Luciferase domain-containing protein and a nanobody binder: questions and answers on interface design

Target, luciferase domain-containing protein: MLLESLRQELLSWNGVSEHPHRFGGVEFRYKNKELGHLHGENLVDFPFPKLVRDELIQARLADPHHVLPNSGWVSFWIKGEQDIPHLLKLFKMQYDRITKK
Starting design, a nanobody: QVQLVESGGGLVQPGGSLRLSCAASGFNGFILLMGWYRQAPGKQRELVARFLGIGATRYADSVKGRFTISGDNAKNTVYLQMNSLKPEDTAVYYCNARRLGDDVDDDGEDYWGQGTQVTVSS

The two are predicted to dock like this:
Amino acid sequence: MLLESLRQELLSWNGVSEHPHRFGGVEFRYKNKELGHLHGENLVDFPFPKLVRDELIQARLADPHHVLPNSGWVSFWIKGEQDIPHLLKLFKMQYDRITKK
Amino acid sequence: QVQLVESGGGLVQPGGSLRLSCAASGFNGFILLMGWYRQAPGKQRELVARFLGIGATRYADSVKGRFTISGDNAKNTVYLQMNSLKPEDTAVYYCNARRLGDDVDDDGEDYWGQGTQVTVSS
């Protein structure tokens, strides 16, 4: 499974759980707040504040969301296991934003 | 409590260099969004450079190619290397950190340092 190491790492984080997402996808939450969700093994979507979304896109670290390009959502198209460290950084940034005050 | 402490300002001749530092304390270990702003007498405060913790940077057009922002996540510190300084760069430079809210629609809170004077003069 291409993304099994990503899944295992995320589930090791305090308070993180996985849930079904539509079209056979998987979403990860901290309690009742979504960190991000997978569509198959090719795409991850993240809900960020628009300010964070804008910085990620201008730096080419993520793409505008494939359906909602003017929102705070971003998309990342997965090419292989080499992307897992970057995906973990995006999930960690989201996790830290939600859990660290 | 969040505290931002700037250092590195001073007087320098045109063409010179300065390195500003800003250390943050009171954050829960990870700094997402920090930057430098400046304000010259009689002018509005303006963005100089912004750093997002995973490496994204942004610069004002007036400083691009001359200034470099960088960060050290282990020390909760952001730096501004200022090269080829011009009299027009004379201003008080402020460190800024944005604590983002839980929800994507929460604007969060800005925190500001006390400012450090940079003067570029013959």
Nothing here has been measured in a laboratory: the structures are computed, and each effect is called from how favorably a structure prediction model judges the interface. Residues are numbered sequentially along each chain.

1. Q: The first design makes two substitutions in the starting nanobody, Asn28 to Glu in CDR1 and Leu100 to Gln in CDR3. How does it compare with the start?
A: The pair is expected to reduce affinity sharply, so the starting nanobody remains the working design. Before the change, binder Asn28 only grazes target Lys100 and Lys101, while binder Leu100 packs against target Arg97. Afterward the model gives neither new side chain a reliable position. Exchanging a nonpolar leucine for polar glutamine may cost useful packing, but the two effects cannot be separated.

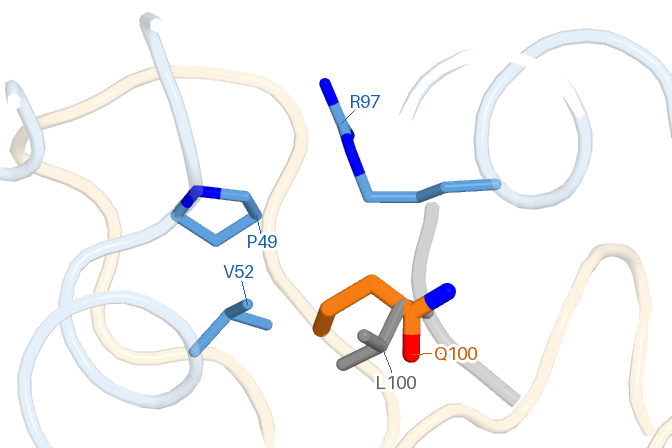
Close-up of Leu100 to Gln, with the old side chain gray, the new one orange, and target residues Pro49, Val52 and Arg97 blue. Throughout, dashed lines are the polar contacts of just the one model drawn; the text follows the consensus of the predictions, so the two can differ.

2. Q: Asn28 to Thr in CDR1 is now paired with Ala56 to Ser in CDR2, again on the starting nanobody. What happens to the interface?
A: The modelled interface deteriorates, and the working design is unchanged. Binder Asn28 has only a light touch on target Lys100 and Lys101, and binder Ala56 sits lightly against target Glu55, Gln58, Ala59 and Leu61. Neither replacement is placed with confidence. Both substitutions are modest in size, and the contacts do not explain the loss.

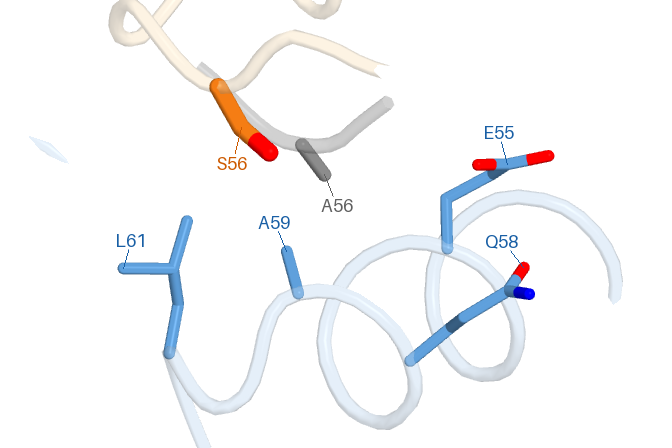
Close-up of Ala56 to Ser, with target residues Glu55, Gln58, Ala59 and Leu61.

3. Q: In CDR3, Val104 to Trp puts a large aromatic side chain where a small nonpolar one was. Does the target accommodate it?
A: This design is expected to be a weaker binder than the working design, which stays in place. Binder Val104 packs against target Pro47, Phe48 and Pro49. With Trp104 that packing is gone, and the position instead makes a hydrogen bond between its own backbone and that of target Lys50. Binder Asp102 gains packing on target Lys101, which does not make up the difference. Tryptophan may simply be too bulky for this spot.

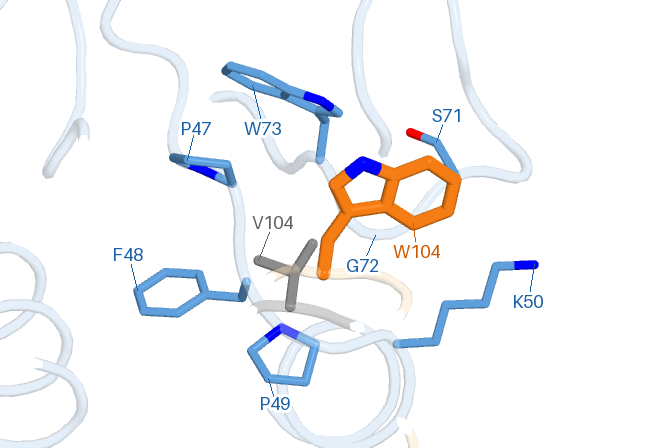
Close-up of Val104 to Trp, with target residues Pro47, Phe48, Pro49, Lys50, Ser71, Gly72 and Trp73.

4. Q: Two neighboring acids in CDR3 are replaced together, Asp102 to Asn and Asp103 to Ala. What does the prediction say?
A: The double substitution is predicted to destabilize the complex strongly, and it is not kept. In the working design, binder Asp102 packs on target Lys33, forms a salt bridge with target Lys101 and makes a hydrogen bond through its backbone to target Arg97; binder Asp103 forms a salt bridge with target Lys33. The new residues have no dependable placement. Neither can form a salt bridge, which may be part of the cost, though the pair does not show which change matters more.

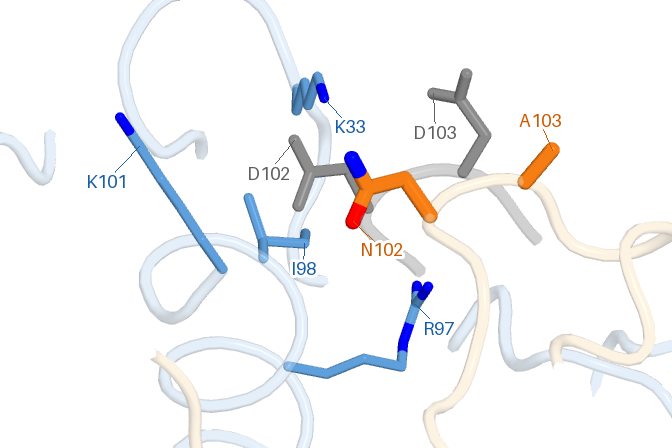
Close-up of Asp102 to Asn and Asp103 to Ala, with target residues Lys33, Arg97, Ile98 and Lys101.

5. Q: Leu52 to Phe, in CDR2, exchanges one nonpolar side chain for a larger, aromatic one. Is the extra size useful?
A: Affinity is expected to fall steeply, leaving the working design as it was. Binder Leu52 packs against target Val52, Glu55, Leu56 and Met93. The model cannot place Phe52 reliably, so no new contacts can be read from it. One inference is that the space leucine occupies does not readily take a bulkier ring.

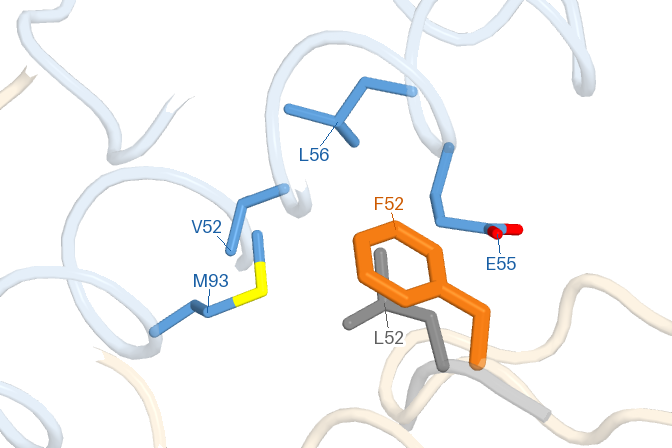
Close-up of Leu52 to Phe, with target residues Val52, Glu55, Leu56 and Met93.

6. Q: Another CDR3 pair, Asp102 to Pro and Asp106 to Tyr, is tried on the starting nanobody. Is it better or worse?
A: The modelled interface improves, and both substitutions are carried forward in a new working design. Binder Pro102 keeps the backbone hydrogen bond to target Arg97 and packs on target Ile98, but the contacts of Asp102 with target Lys33 and Lys101 are gone. So are the salt bridge from binder Asp103 to Lys33 and the packing of binder Val104 on target Pro47. Position 106 has no steady target contact before or after. Proline's nonpolar surface may suit Ile98, but the gain belongs to the pair.

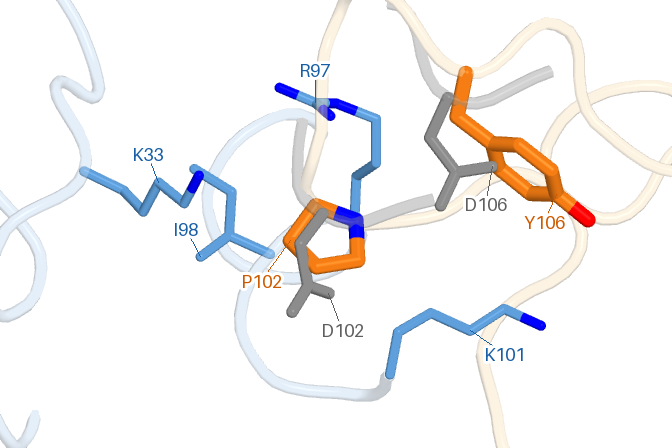
Close-up of Asp102 to Pro and Asp106 to Tyr, with target residues Lys33, Arg97, Ile98 and Lys101.

7. Q: Two CDR2 arginines are replaced at once, Arg50 to Tyr and Arg58 to Ser. Can the interface do without them?
A: Compared with the working design, this one is expected to be a far weaker binder, and it is dropped. Binder Arg50 packs on target Glu55 and forms a salt bridge with it; binder Arg58 also forms a salt bridge with Glu55 and packs on target Gln58. Neither Tyr50 nor Ser58 is confidently placed. Removing two positive charges facing an acid is a plausible reason, although the individual shares are unknown.

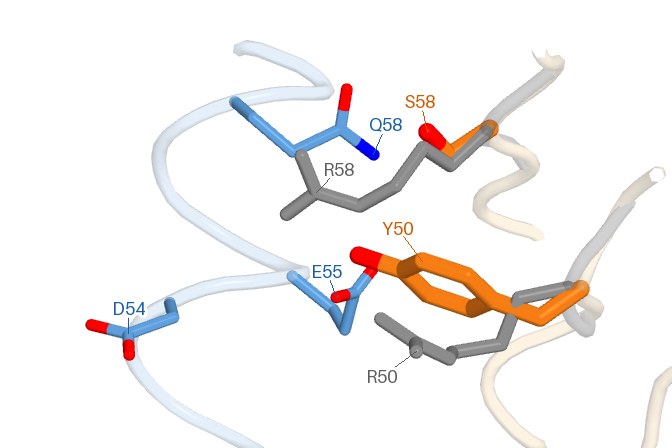
Arg50 to Tyr and Arg58 to Ser, with the variant laid onto the earlier design's pose and target residues Asp54, Glu55 and Gln58 shown.

8. Q: Leu32 to Phe in CDR1 comes together with Gly53 to Ser in CDR2. What is the predicted effect?
A: The pair is predicted to stabilize the complex, and both substitutions join the working design. Binder Leu32 packs on target Met93 and Arg97, whereas Phe32 packs on Leu51, Val52, Glu55 and Met93. Ser53 just reaches Met93, where Gly53 had no steady contact. Binder Phe30 gains packing on Met93, while binder Leu52 loses Leu56 and Met93, and binder Ile54 loses Met93. The broader nonpolar surface of Phe32 may help, but Ser53 is not tested apart from it.

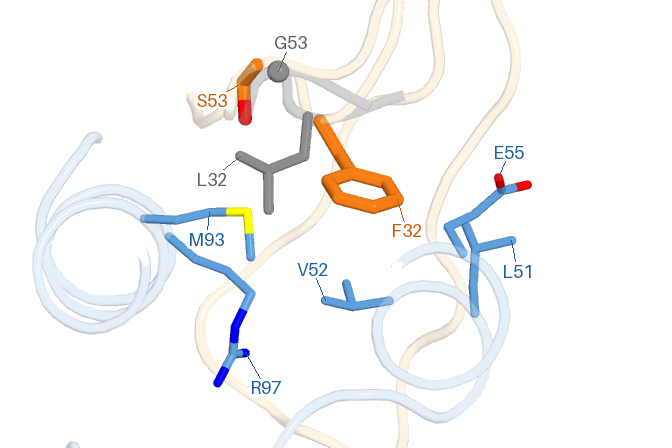
Close-up of Leu32 to Phe and Gly53 to Ser, with target residues Leu51, Val52, Glu55, Met93 and Arg97.

9. Q: Val104 in CDR3 is revisited, this time as Val104 to Arg. Does a long, charged side chain do well here?
A: No; it is expected to reduce affinity, and Val104 stays. The valine packs on target Phe48. Arg104 appears to do more, packing on target Pro47, Phe48 and Trp73 and donating nothing obvious to a better result even with hydrogen bonds to the backbone of Pro47 and Phe48. The contact list therefore does not explain the loss, though a large charged group may be a poor match for a largely nonpolar patch.

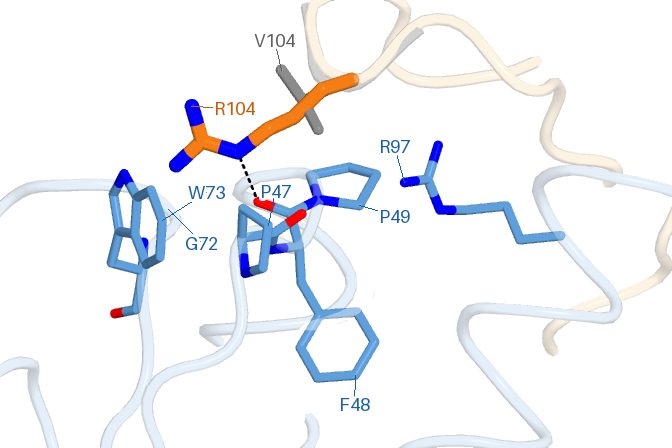
Close-up of Val104 to Arg, with target residues Pro47, Phe48, Pro49, Gly72, Trp73 and Arg97.

10. Q: Arg58 to Tyr, in CDR2, tests one of the two arginines by itself. What follows?
A: The modelled interface deteriorates severely, so Arg58 is retained. In the current working design this arginine packs on target Gln58. Tyr58 packs on Gln58 and Ala59 and forms hydrogen bonds to the backbone of target Glu55 and Ala59, so the contacts increase while the prediction worsens. Loss of a positive charge close to acidic Glu55 is one possible reason.

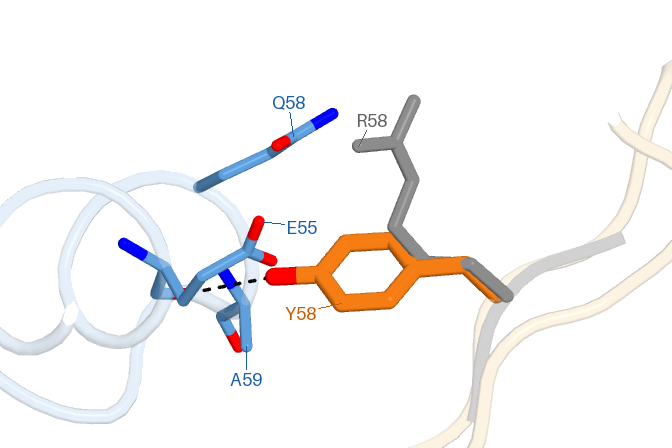
Close-up of Arg58 to Tyr, with target residues Glu55, Gln58 and Ala59.

11. Q: Leu52 to Asp in CDR2 is combined with Arg98 to Gln in CDR3. How does the combination fare?
A: It is predicted to destabilize the complex by a wide margin, and the working design does not change. Binder Leu52 packs on target Glu55, and binder Arg98 packs on target Leu51. Neither substitute has a trustworthy position in the model. An aspartate near Glu55 would bring like charges together, which may contribute, but the result cannot be assigned to either substitution.

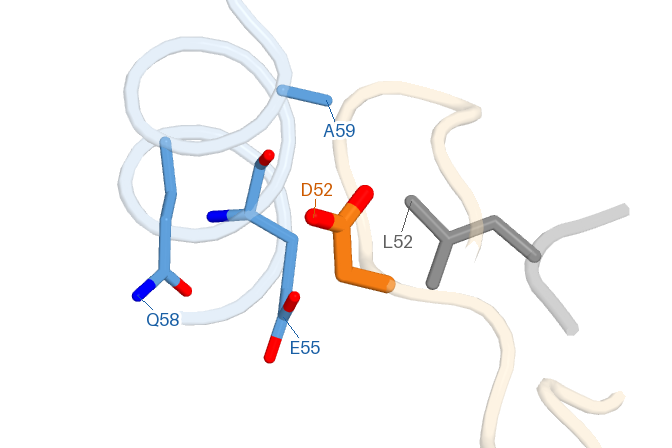
Leu52 to Asp, with the variant laid onto the earlier design's pose and target residues Glu55, Gln58 and Ala59 shown.

12. Q: Gly101 to Ala adds a single methyl group in CDR3. Does so small a change matter?
A: Yes, a great deal: this design is expected to be a much weaker binder, and Gly101 is kept. The glycine makes a hydrogen bond through its backbone to target Arg97. Ala101 is not placed with confidence, so the fate of that bond is unclear. The loop may have little room for even a small side chain here.

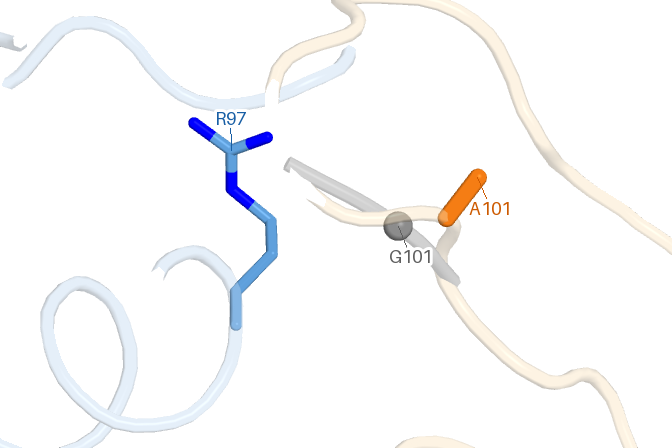
Close-up of Gly101 to Ala, with target residue Arg97.

13. Q: Arg98 to His, also in CDR3, is made alone. Which way does the prediction move?
A: It is expected to enhance affinity, and His98 enters the working design. Binder Arg98 packs on target Leu51, and His98 does the same, so the contacts do not show where the gain arises. A smaller side chain with an aromatic ring may be a better neighbor for leucine.

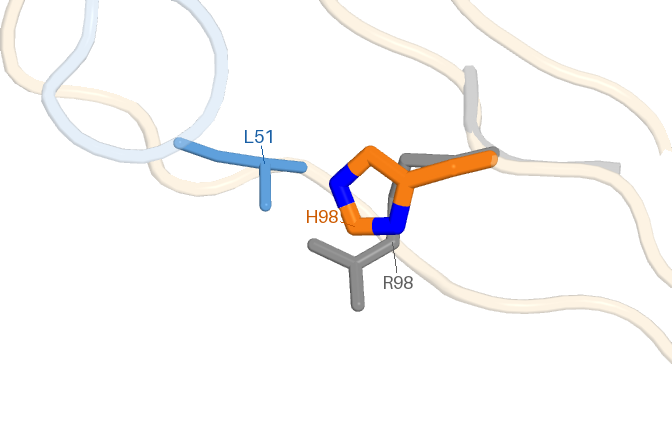
Close-up of Arg98 to His, with target residue Leu51.

14. Q: Val104 to Trp is tried again, now on a working design carrying Phe32, Ser53, His98, Pro102 and Tyr106. Does the new background change the answer?
A: The substitution is still unfavorable, with a large predicted loss of affinity, and Val104 remains. Binder Val104 packs on target Phe48 and Pro49; Trp104 keeps only Phe48. Binder Asp103 gains a salt bridge with target Lys33 and a backbone hydrogen bond to target Arg97, yet the prediction is much worse. As before, excess bulk is a reasonable inference.

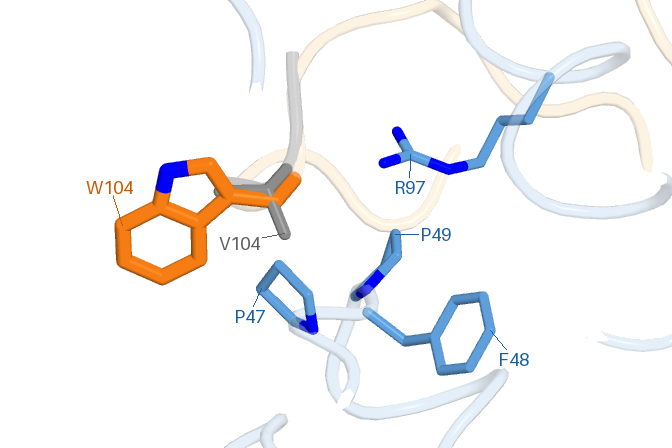
Close-up of Val104 to Trp, with target residues Pro47, Phe48, Pro49 and Arg97.

15. Q: Phe32 to Leu in CDR1 and Pro102 to Asp in CDR3 restore the starting residues at two positions. What does the reversal do?
A: Stability of the complex is predicted to drop heavily, so Phe32 and Pro102 stay. Binder Phe32 packs on target Leu51, Val52, Glu55 and Met93, but Leu32 reaches only Met93 and Arg97. Asp102 keeps all of proline's contacts: packing on target Lys33 and Ile98, and the backbone hydrogen bond to Arg97. Elsewhere, binder Phe30 loses packing on Met93 and Arg97 but gains a backbone-to-backbone hydrogen bond with target Lys100; binder Leu33 loses Glu55, and binder Leu52 gains Val52 and Leu56. The smaller nonpolar surface at position 32 may matter, though the pair leaves this unproven.

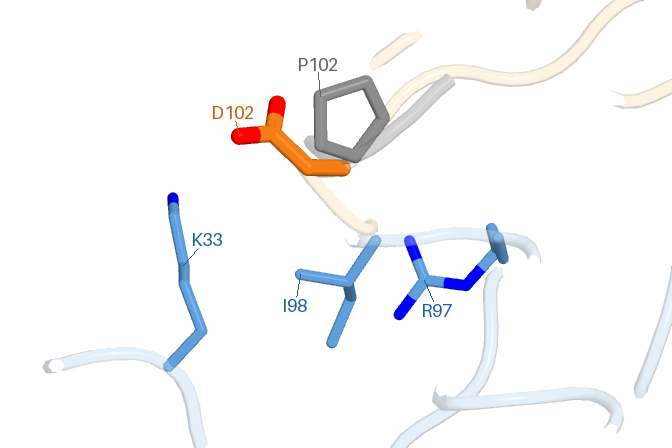
Close-up of Pro102 to Asp, with target residues Lys33, Arg97 and Ile98.

16. Q: Arg58 to Asn in CDR2 is joined by Pro102 to Arg in CDR3. Is this exchange favorable?
A: This one is expected to be a weaker binder, and neither substitution is kept. Binder Arg58 packs on and hydrogen-bonds to target Gln58; Asn58 has no steady contact. Arg102 retains the backbone hydrogen bond to target Arg97 and packing on Ile98, and its side chain adds a hydrogen bond to the backbone of Ile98, but packing on Lys33 is lost. Binder Leu33 and Arg50 also stop packing on target Glu55. Arg102 lies near target Lys101, and this pairing of like charges may hurt, though the two substitutions are not separated.

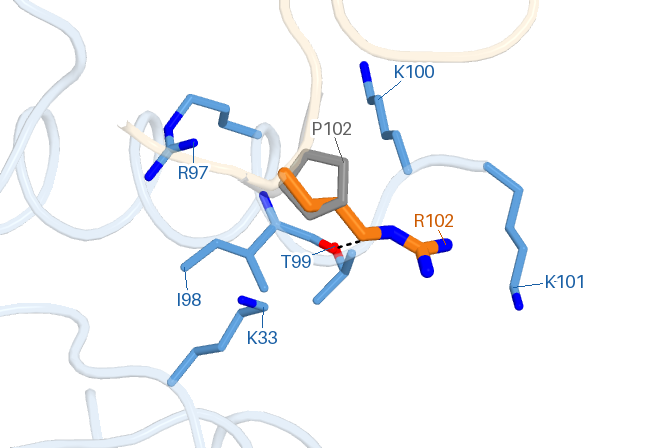
Close-up of Pro102 to Arg, with target residues Lys33, Arg97, Ile98, Thr99, Lys100 and Lys101.

17. Q: Leu33 to Tyr changes a CDR1 residue to a larger, aromatic one with a hydroxyl group. What is its effect?
A: The modelled interface improves, and Tyr33 is adopted. Binder Leu33 packs on target Glu55, while Tyr33 only skims target Leu51. Meanwhile binder Arg58 gains a salt bridge with Glu55, and binder Arg50 loses its packing there. Leucine is a poor partner for an acid, so freeing Glu55 for arginine may be part of the benefit.

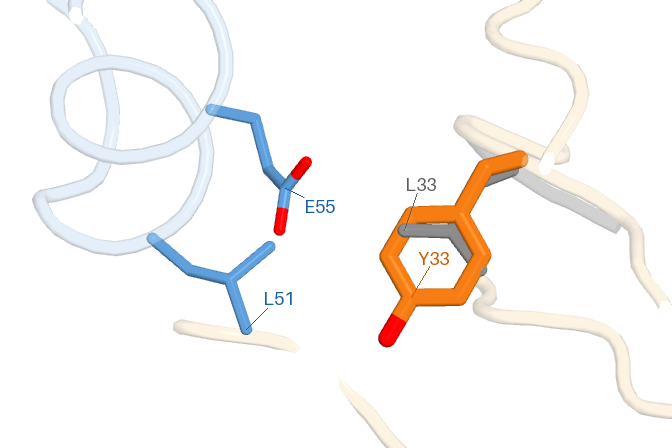
Close-up of Leu33 to Tyr, with target residues Leu51 and Glu55.

The overall best is this last design, predicted to be a far stronger binder than the start. It carries Phe32, Tyr33, Ser53, His98, Pro102 and Tyr106: QVQLVESGGGLVQPGGSLRLSCAASGFNGFIFYMGWYRQAPGKQRELVARFLSIGATRYADSVKGRFTISGDNAKNTVYLQMNSLKPEDTAVYYCNAHRLGPDVDYDGEDYWGQGTQVTVSS

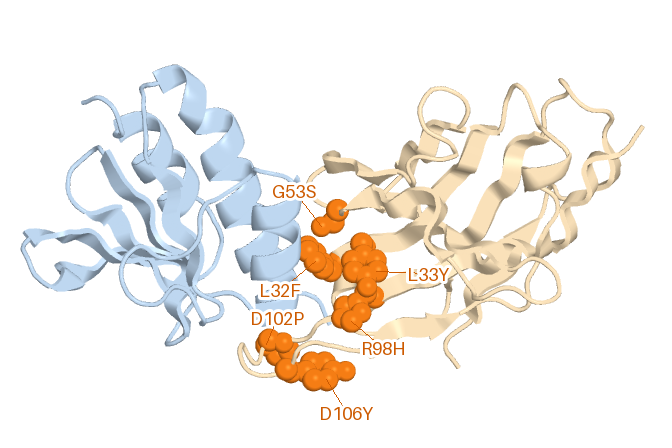
The whole final complex, with the target pale blue, the binder pale orange, and the side chains that differ from the start shown as orange spheres.

What does this target want from a binder? The predictions favor positive charge facing target Glu55, supplied by Arg50 and Arg58. Every replacement of Arg58 is unfavorable, including tyrosine alone; Arg50 is tested only alongside it. Around target Leu51, Val52 and Met93 they favor nonpolar and aromatic side chains: Phe32, though always tested with a partner, and His98, which gains on its own. Tyr33 is also favored by itself, despite its light contact. Leu52 is best left alone, since phenylalanine is predicted to be costly and aspartate fares badly in a pair.

In CDR3, Gly101 should stay glycine, and Val104 should stay small and nonpolar against target Phe48 and Pro49, because tryptophan and arginine both lose there. Pro102 beside target Ile98 is favored over aspartate and arginine, but only in paired tests. Leu100 probably should remain nonpolar against target Arg97, again on paired evidence. The main things to avoid are bulk at positions 101 and 104, loss of positive charge near Glu55, and added positive charge near target Lys101. Finally, more contacts do not guarantee a better prediction, as Tyr58 and Arg104 show.